# Substitutions in a nanobody against an HTH cro/C1-type protein

The target is an HTH cro/C1-type domain-containing protein from Lactobacillales.

Target sequence: MYRRLRDLREDHDLTQKQIAKILSFTNSAYAKIERGEHTLTADVLVTLSNFYDVSTDYLLELTDFPDKIRFRK

Starting nanobody, numbered sequentially along the chain: QVQLVETGGGLVQPGGSLRLSCTASGFDFEVYLMNWVRQAPGKGLEWLSGILPFIGKTYYVDSVKGRFTISRDNAKNTLYLQMNSLQPDDTAVYFCARGSRLFPRDIDAMDYWGQGTQVTVSS

Here is the predicted structure of the unmutated complex.
């Protein structure tokens, strides 16, 4: 289960349907990703990192600090 | 087909203000990061500002912070740039551009652009 994905979504008052729309997924496909039932691919990870403006390490629960390492200005 | 149409450019005196609009059609505007980019005479493209979909976080290049404000109205499929305290070196063609999914503020990855609107700041 990717609890960080759910927590971020709920903190922004967004539905699974809205995130699915951003990813061009069905609601059920995104819901399975949140529950850890489907693979979280690199494209999804980067897209959500850009959408929430948090690091991919934060999304993967490898750190509690959400800040990105900035490579571009 | 995707269309972006900028309006609101014109001639303005130094210290003046303009509000640019960019109307989008042919795609789901609300799910994309949208950008403003400008090109001054004889110069390359300069990214100015971007705004995230839904949560609305804004980004600015340092040279326009405090003077320019990006906003969006998803119900009208419209992106805005409020430009205050304009100076002669703000003279440029201003473009709105749709960010890519993976590199949404990278100019080289922006896939759809408007025709541009001319802003001229001179006394």
């Amino acid at each position: 289960m990717y609890r960080r994905l759910r927590d971020l979504r709920e903190d922004h008052d967004l539905t699974q349907k809205q995130i699915a729309k951003i990813l061009s997924f069905t609601n059920s496909a995104y819901a399975k990703i949140e529950r850890g039932e489907h693979t979280l691919t690199a494209d999804v990870l980067v897209t959500l990192s850009n959408f929430y403006d948090v690091s991919t390490d934060y999304l993967l629960e490898l750190t509690d600090f959400p800040d990105k390492i900035r490579f571009r200005k | 087909q995707v269309q972006l149409v900028e309006t609101g450019g014109g001639l303005v005196q130094p210290g003046g203000s303009l509000r640019l609009s960019c109307t989008a059609s042919g795609f789901d505007f609300e799910v994309y990061l949208m950008n403003w980019v400008r090109q001054a005479p004889g110069k390359g493209l300069e990214w100015l500002s971007g705004i995230l979909p839904f949560i609305g976080k804004t980004y600015y290049v340092d040279s326009v912070k405090g003077r320019f404000t990006i906003s969006r109205d998803n119900a009208k499929n419209t992106l805005y740039l409020q430009m205050n305290s304009l100076q002669p070196d703000d003279t440029a063609v201003y473009f709105c551009a749709r960010g890519s999914r993976l590199f949404p503020r990278d100019i080289d990855a922006m896939d759809y652009w408007g025709q541009g609107t001319q802003v001229t700041v001179s006394s």

All structures and outcomes described here are computed predictions, not measurements, and real binding may differ.

## Trial 1: L52T/R101Y/L102Y

With L52T/R101Y/L102Y, the complex is predicted to form about as readily as before, so the starting design remains the current lead. In CDR3, Y101 lies against target I22, T47 and F51, replacing arginine's hydrogen bond to the I22 backbone, while Y102 keeps leucine's contacts with target D43 and V46. In CDR2, the shorter T52 nearly loses target F51. Gains and losses may cancel.

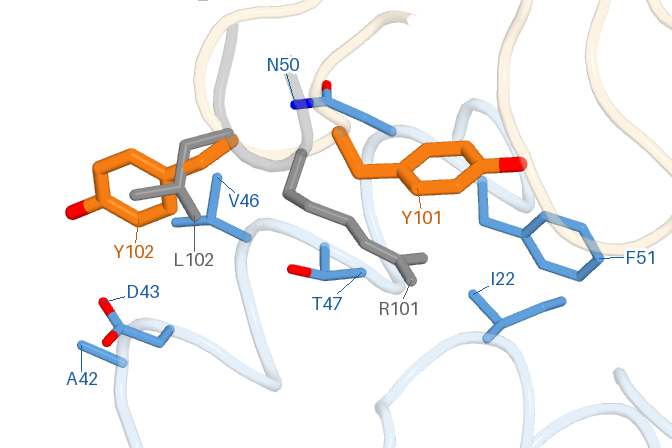
R101Y/L102Y near target I22, D43, V46, T47 and F51, with old side chains gray, new ones orange and target residues blue. Each close-up shows one of several predicted models, with close polar atoms joined by dashes; the text counts only contacts that most of the models share.

## Trial 2: V31P/L52W

The predicted effect of V31P/L52W on binding is favorable, and the variant becomes the current lead. The broad W52 ring reaches target N50 as well as F51, while P31 in CDR1 keeps target K21 but leaves I22. Binder P53 and F54 lose target F51 and gain I22 and Q18, respectively. Proline may stiffen CDR1, but neither substitution can be credited separately.

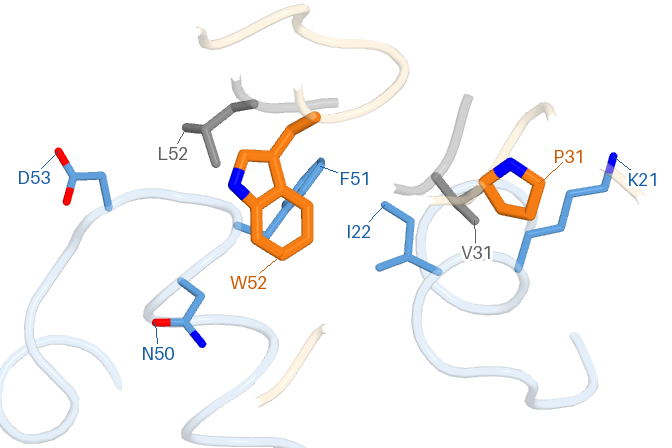
V31P/L52W beside target K21, I22, N50 and F51.

## Trial 3: W52G

For W52G, the expected change in binding is a large decrease. Tryptophan rests against target N50 and F51, whereas the glycine variant cannot be placed reliably on the target. Removing the side chain probably sacrifices nonpolar contact and loosens CDR2. The current lead keeps W52.

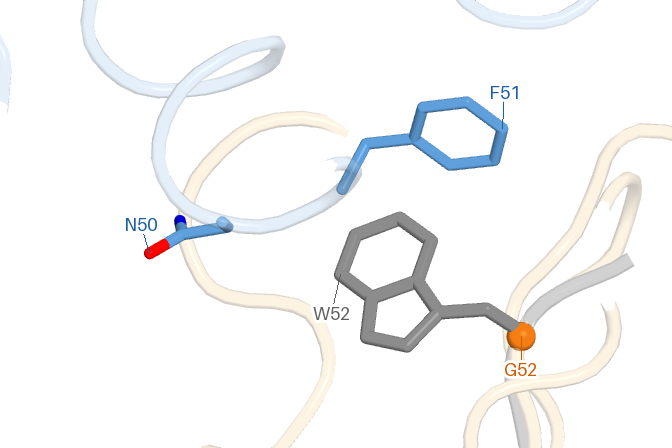
W52G laid onto the earlier design's pose, with target N50 and F51.

## Trial 4: K57R/Y59H/R101I

Upon K57R/Y59H/R101I, the complex is expected to form more readily, and all three substitutions are carried forward. Binder I101 preserves arginine's contact with target T47 and the backbone hydrogen bond to target N50, and adds packing against N50 and F51. A branched hydrocarbon plausibly suits this helical surface better than a charged group.

In CDR2, R57 hydrogen-bonds to the backbone of target N50 and F51, replacing lysine's contacts with target Y52 and D53. Binder H59 has no lasting contact, where tyrosine only grazes the target. The individual contributions are unresolved.

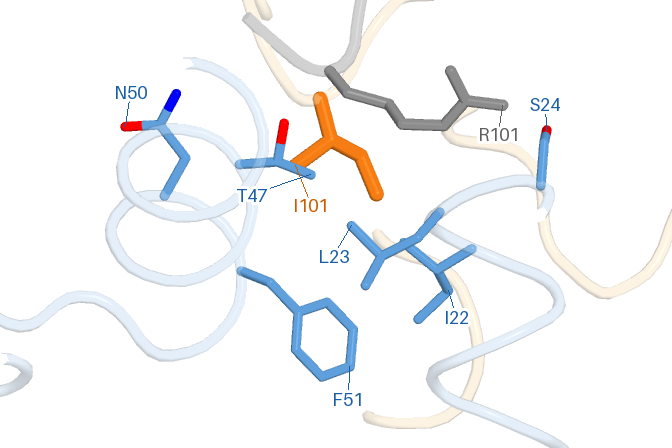
R101I among target I22, T47, N50 and F51.

## Trial 5: P31S/I55Q

P31S/I55Q is judged unfavorable for predicted binding and is not retained. Binder S31 keeps target K21 but loses I22. Binder Q55 still meets target H12 and F51, and even adds a hydrogen bond to H12. That bond may not repay the cost of taking a polar amide out of water, although losing proline could matter as much.

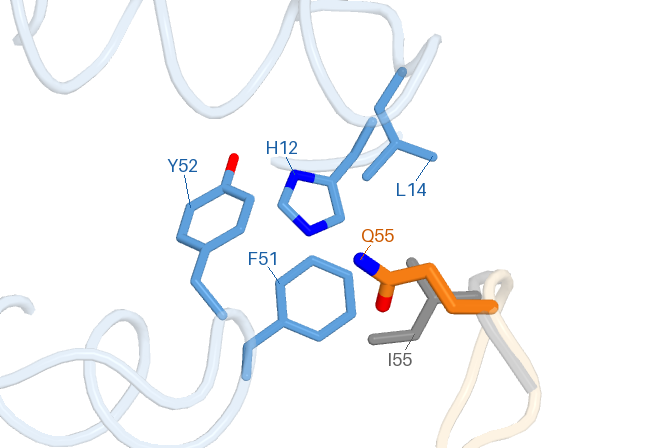
I55Q with target H12, L14, F51 and Y52.

## Trial 6: F54T/I55Y

Modelled binding falls sharply with F54T/I55Y, leaving the current lead unchanged. In that lead, F54 covers target L14, Q18 and I22, and I55 touches target H12 and F51; the variant has no dependable binding geometry. Threonine may be too small for the first patch, or tyrosine too bulky for the second.

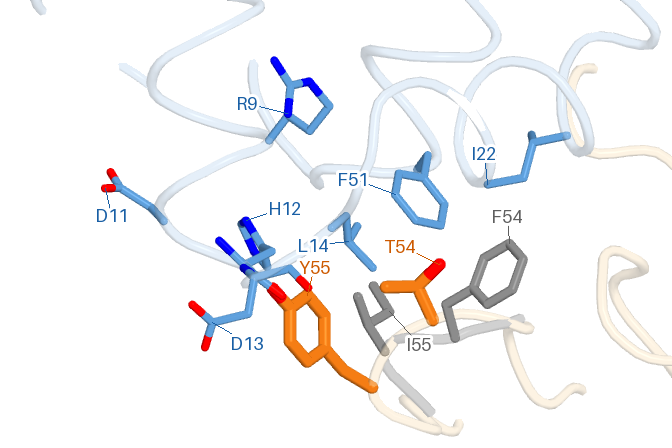
F54T/I55Y superimposed on the earlier design's pose, near target H12, L14, I22 and F51.

## Trial 7: I55R/R57K

After I55R/R57K, the complex is predicted to form far less readily, and the pair is dropped. No trustworthy arrangement shows what replaces isoleucine's packing against target H12 and F51, or arginine's bonds to the target backbone. Because earlier leads accommodate K57, a charge at binder position 55 is the likelier problem, though it is not tested alone.

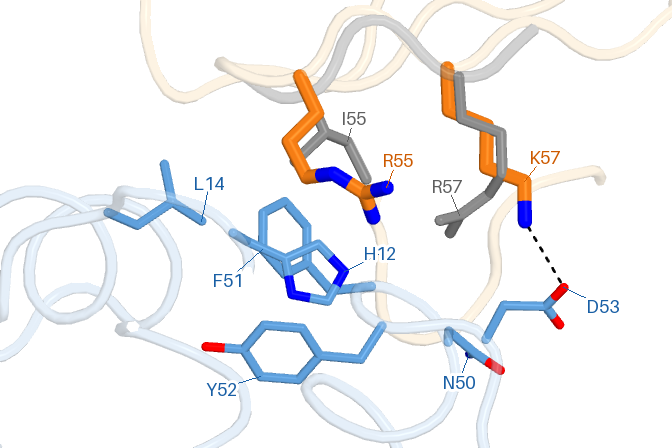
I55R/R57K near target H12, N50, F51 and D53.

## Trial 8: W52L

W52L has a favorable effect on computed binding, and this return to the starting residue enters the current lead. Both side chains contact target F51, so the contacts do not explain the gain. Tryptophan has already lost its contact with target N50 in this background, and leucine may supply the remaining nonpolar surface with less crowding.

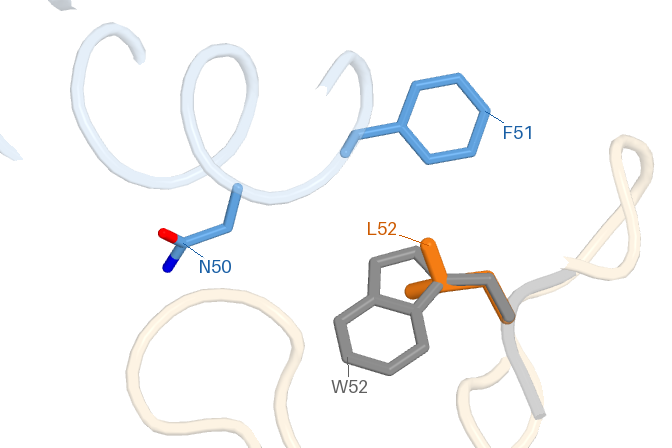
W52L beside target N50 and F51.

## Trial 9: I55W

For I55W, the predicted change in binding is a decrease, so isoleucine stays. Tryptophan keeps target H12 and F51 and extends to target Y52, while binder P53 and P104 gain contacts with target F51 and N50, respectively. More contact is therefore no guarantee of improvement; the large ring may fit this site awkwardly.

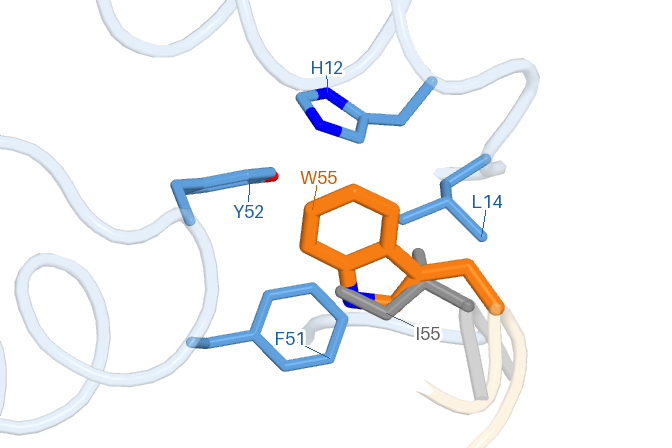
I55W against target H12, L14, F51 and Y52.

## Trial 10: F54K

With F54K, the complex is expected to form much less readily, and the current lead stands. Phenylalanine spans target L14, Q18 and I22, but the lysine variant finds no convincing position. This single substitution suggests that the largely nonpolar patch needs a broad hydrophobic face, which a flexible, charged chain cannot offer.

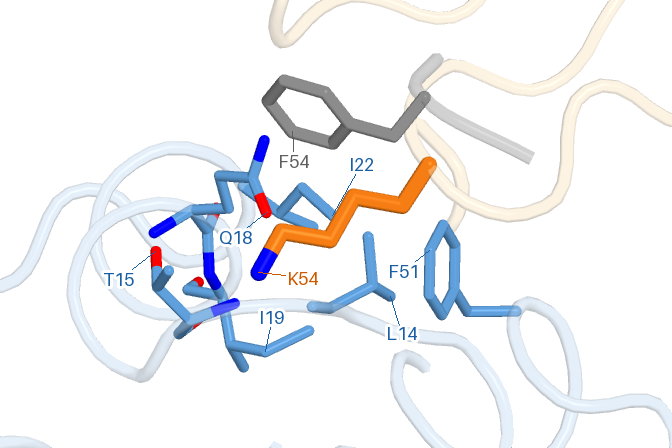
F54K overlaid on the earlier design's pose, with target L14, Q18 and I22.

## Trial 11: I101L/L102G

The prediction for I101L/L102G is unfavorable for binding, and neither substitution is kept. Binder L101 retains target T47 and F51 and its backbone hydrogen bond to N50, but no longer packs against N50. Binder G102 gives up leucine's packing against target D43 and V46. The salt bridge from binder E30 to target K21 also disappears. Thinner CDR3 packing is a plausible cause.

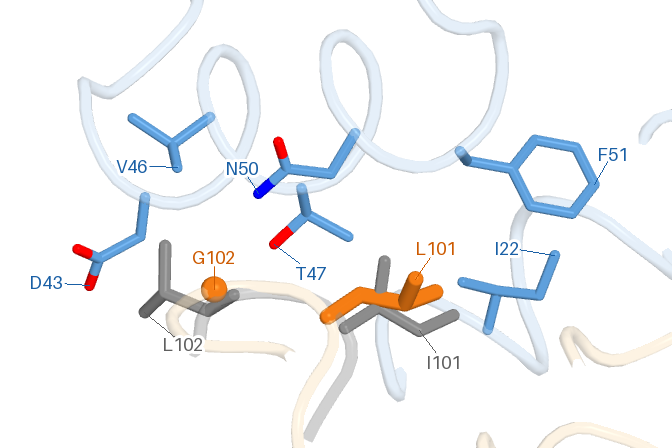
I101L/L102G facing target D43, V46, T47, N50 and F51.

## Trial 12: L33S/L52K/H59Y

Expected binding drops steeply with L33S/L52K/H59Y, which is set aside. Binder K52 still touches target F51 and adds a hydrogen bond to its backbone. Target D53 gains salt bridges from binder K52 and R57 and a hydrogen bond from Y59. However, R57 loses its bonds to the target backbone, and binder I101 loses its bond to target N50.

The new polar contacts may thus displace more useful ones. Binder position 33 has no persistent target contact in either form, but serine could alter loop support.

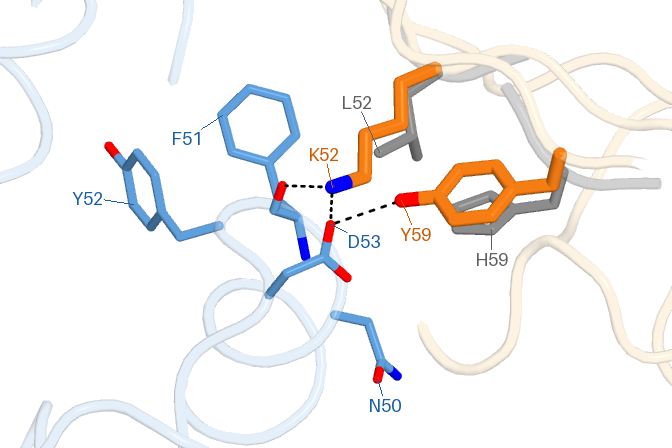
L52K/H59Y near target N50, F51, Y52 and D53.

## Trial 13: D28T/P31L/F54H

Upon D28T/P31L/F54H, the modelled complex forms far less readily, and the current lead is retained. The variant's placement is too uncertain to assign contacts. Threonine removes a charge that pairs with target K21, leucine replaces the proline against target K21 and I22, and histidine offers a more polar ring in place of the phenylalanine on target L14, Q18 and I22. Any of these could contribute.

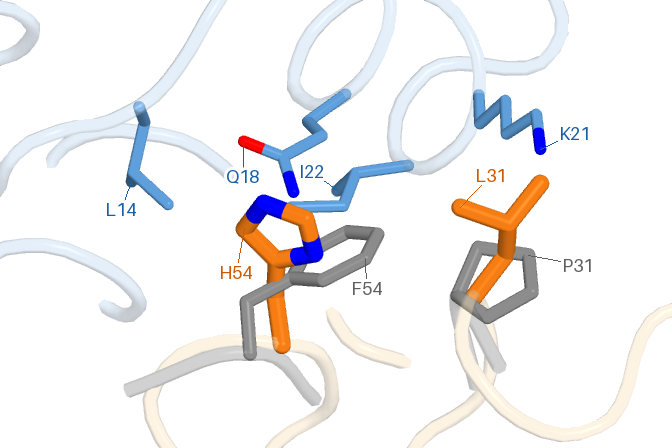
P31L/F54H laid onto the earlier design's pose, with target L14, Q18, K21 and I22.

## Trial 14: P53E

P53E is strongly unfavorable for predicted binding, so proline remains. Proline sits against target I22, whereas glutamate only brushes target F51, and binder R57 loses its hydrogen bond to the target N50 backbone. The substitution probably both relaxes the shape of CDR2 and brings a charge close to nonpolar surface.

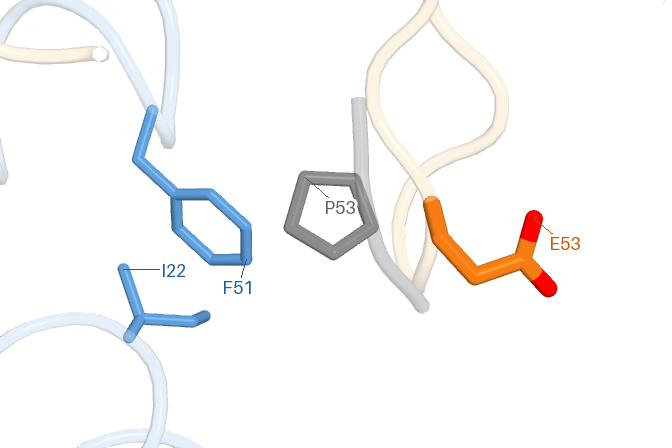
P53E beside target I22 and F51.

## Trial 15: E30Y/L52N/F54L

For E30Y/L52N/F54L, computed binding shows a large decrease, and nothing is carried forward. No reliable complex emerges. Tyrosine cannot reproduce glutamate's salt bridge to target K21, asparagine is a more polar partner than leucine for target F51, and L54 lacks the ring that covers target L14, Q18 and I22. Their effects cannot be separated.

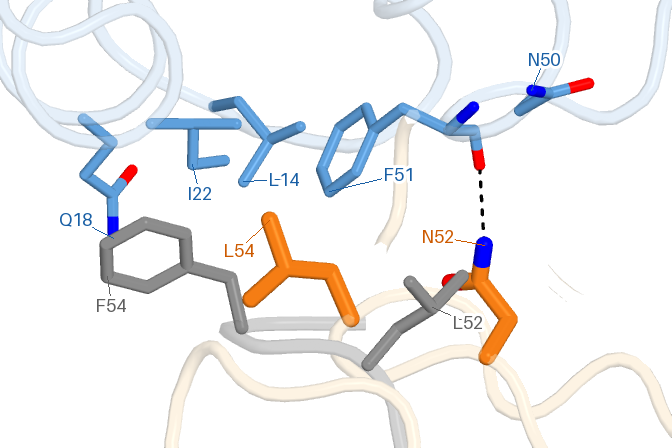
L52N/F54L with target L14, Q18, I22, N50 and F51.

## Trial 16: I55V/R57L

With I55V/R57L, the complex is predicted to form less readily, and the current lead holds. The smaller V55 maintains contact with target H12 and F51. Binder L57 touches target D53, but its side chain cannot donate arginine's hydrogen bonds to the backbone of target N50 and F51. Their loss is a reasonable explanation, although valine may contribute.

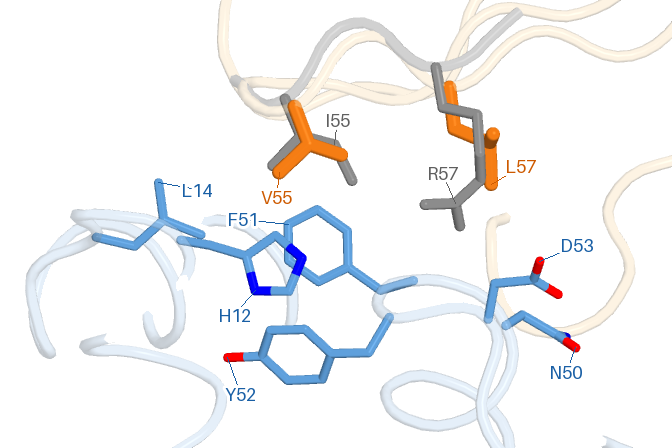
I55V/R57L near target H12, N50, F51 and D53.

## The final design and what the target favors

The best design is the trial 8 variant, which carries V31P/K57R/Y59H/R101I relative to the start. Its predicted binding is far better than that of the starting nanobody, and its interface is modelled with moderate confidence.

Final sequence: QVQLVETGGGLVQPGGSLRLSCTASGFDFEPYLMNWVRQAPGKGLEWLSGILPFIGRTHYVDSVKGRFTISRDNAKNTLYLQMNSLQPDDTAVYFCARGSILFPRDIDAMDYWGQGTQVTVSS

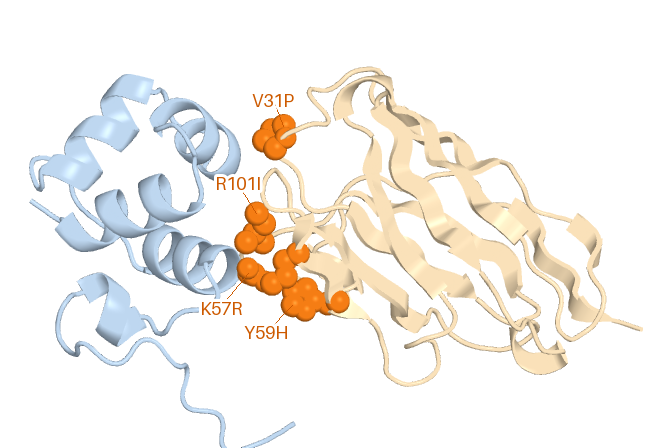
The whole final complex, with the target pale blue, the binder pale orange and side chains that differ from the start as orange spheres.

The predictions favor well-fitted nonpolar side chains around target I22 and F51. In binder CDR2, this means leucine at 52 against target F51, proline at 53 against I22, phenylalanine at 54 across L14, Q18 and I22, and isoleucine at 55 against H12 and F51. In CDR3, aliphatic I101 and L102 cover target D43, V46, T47, N50 and F51, and both bond through their backbones to N50. Around this core, the favored binder has R57 bonding to the target backbone, acidic D28 and E30 pairing with target K21, and P31 resting on target K21 and I22. Evidence is firmest at binder positions 52 to 55, where single substitutions isolate the effects.

The predictions disfavor glycine at binder position 52, charge at 53 or 54, and tryptophan in place of L52 or I55. Combined substitutions also caution against polar residues at 55, removing the side chain at 102, and trading hydrogen bonds to the target backbone for salt bridges with target D53.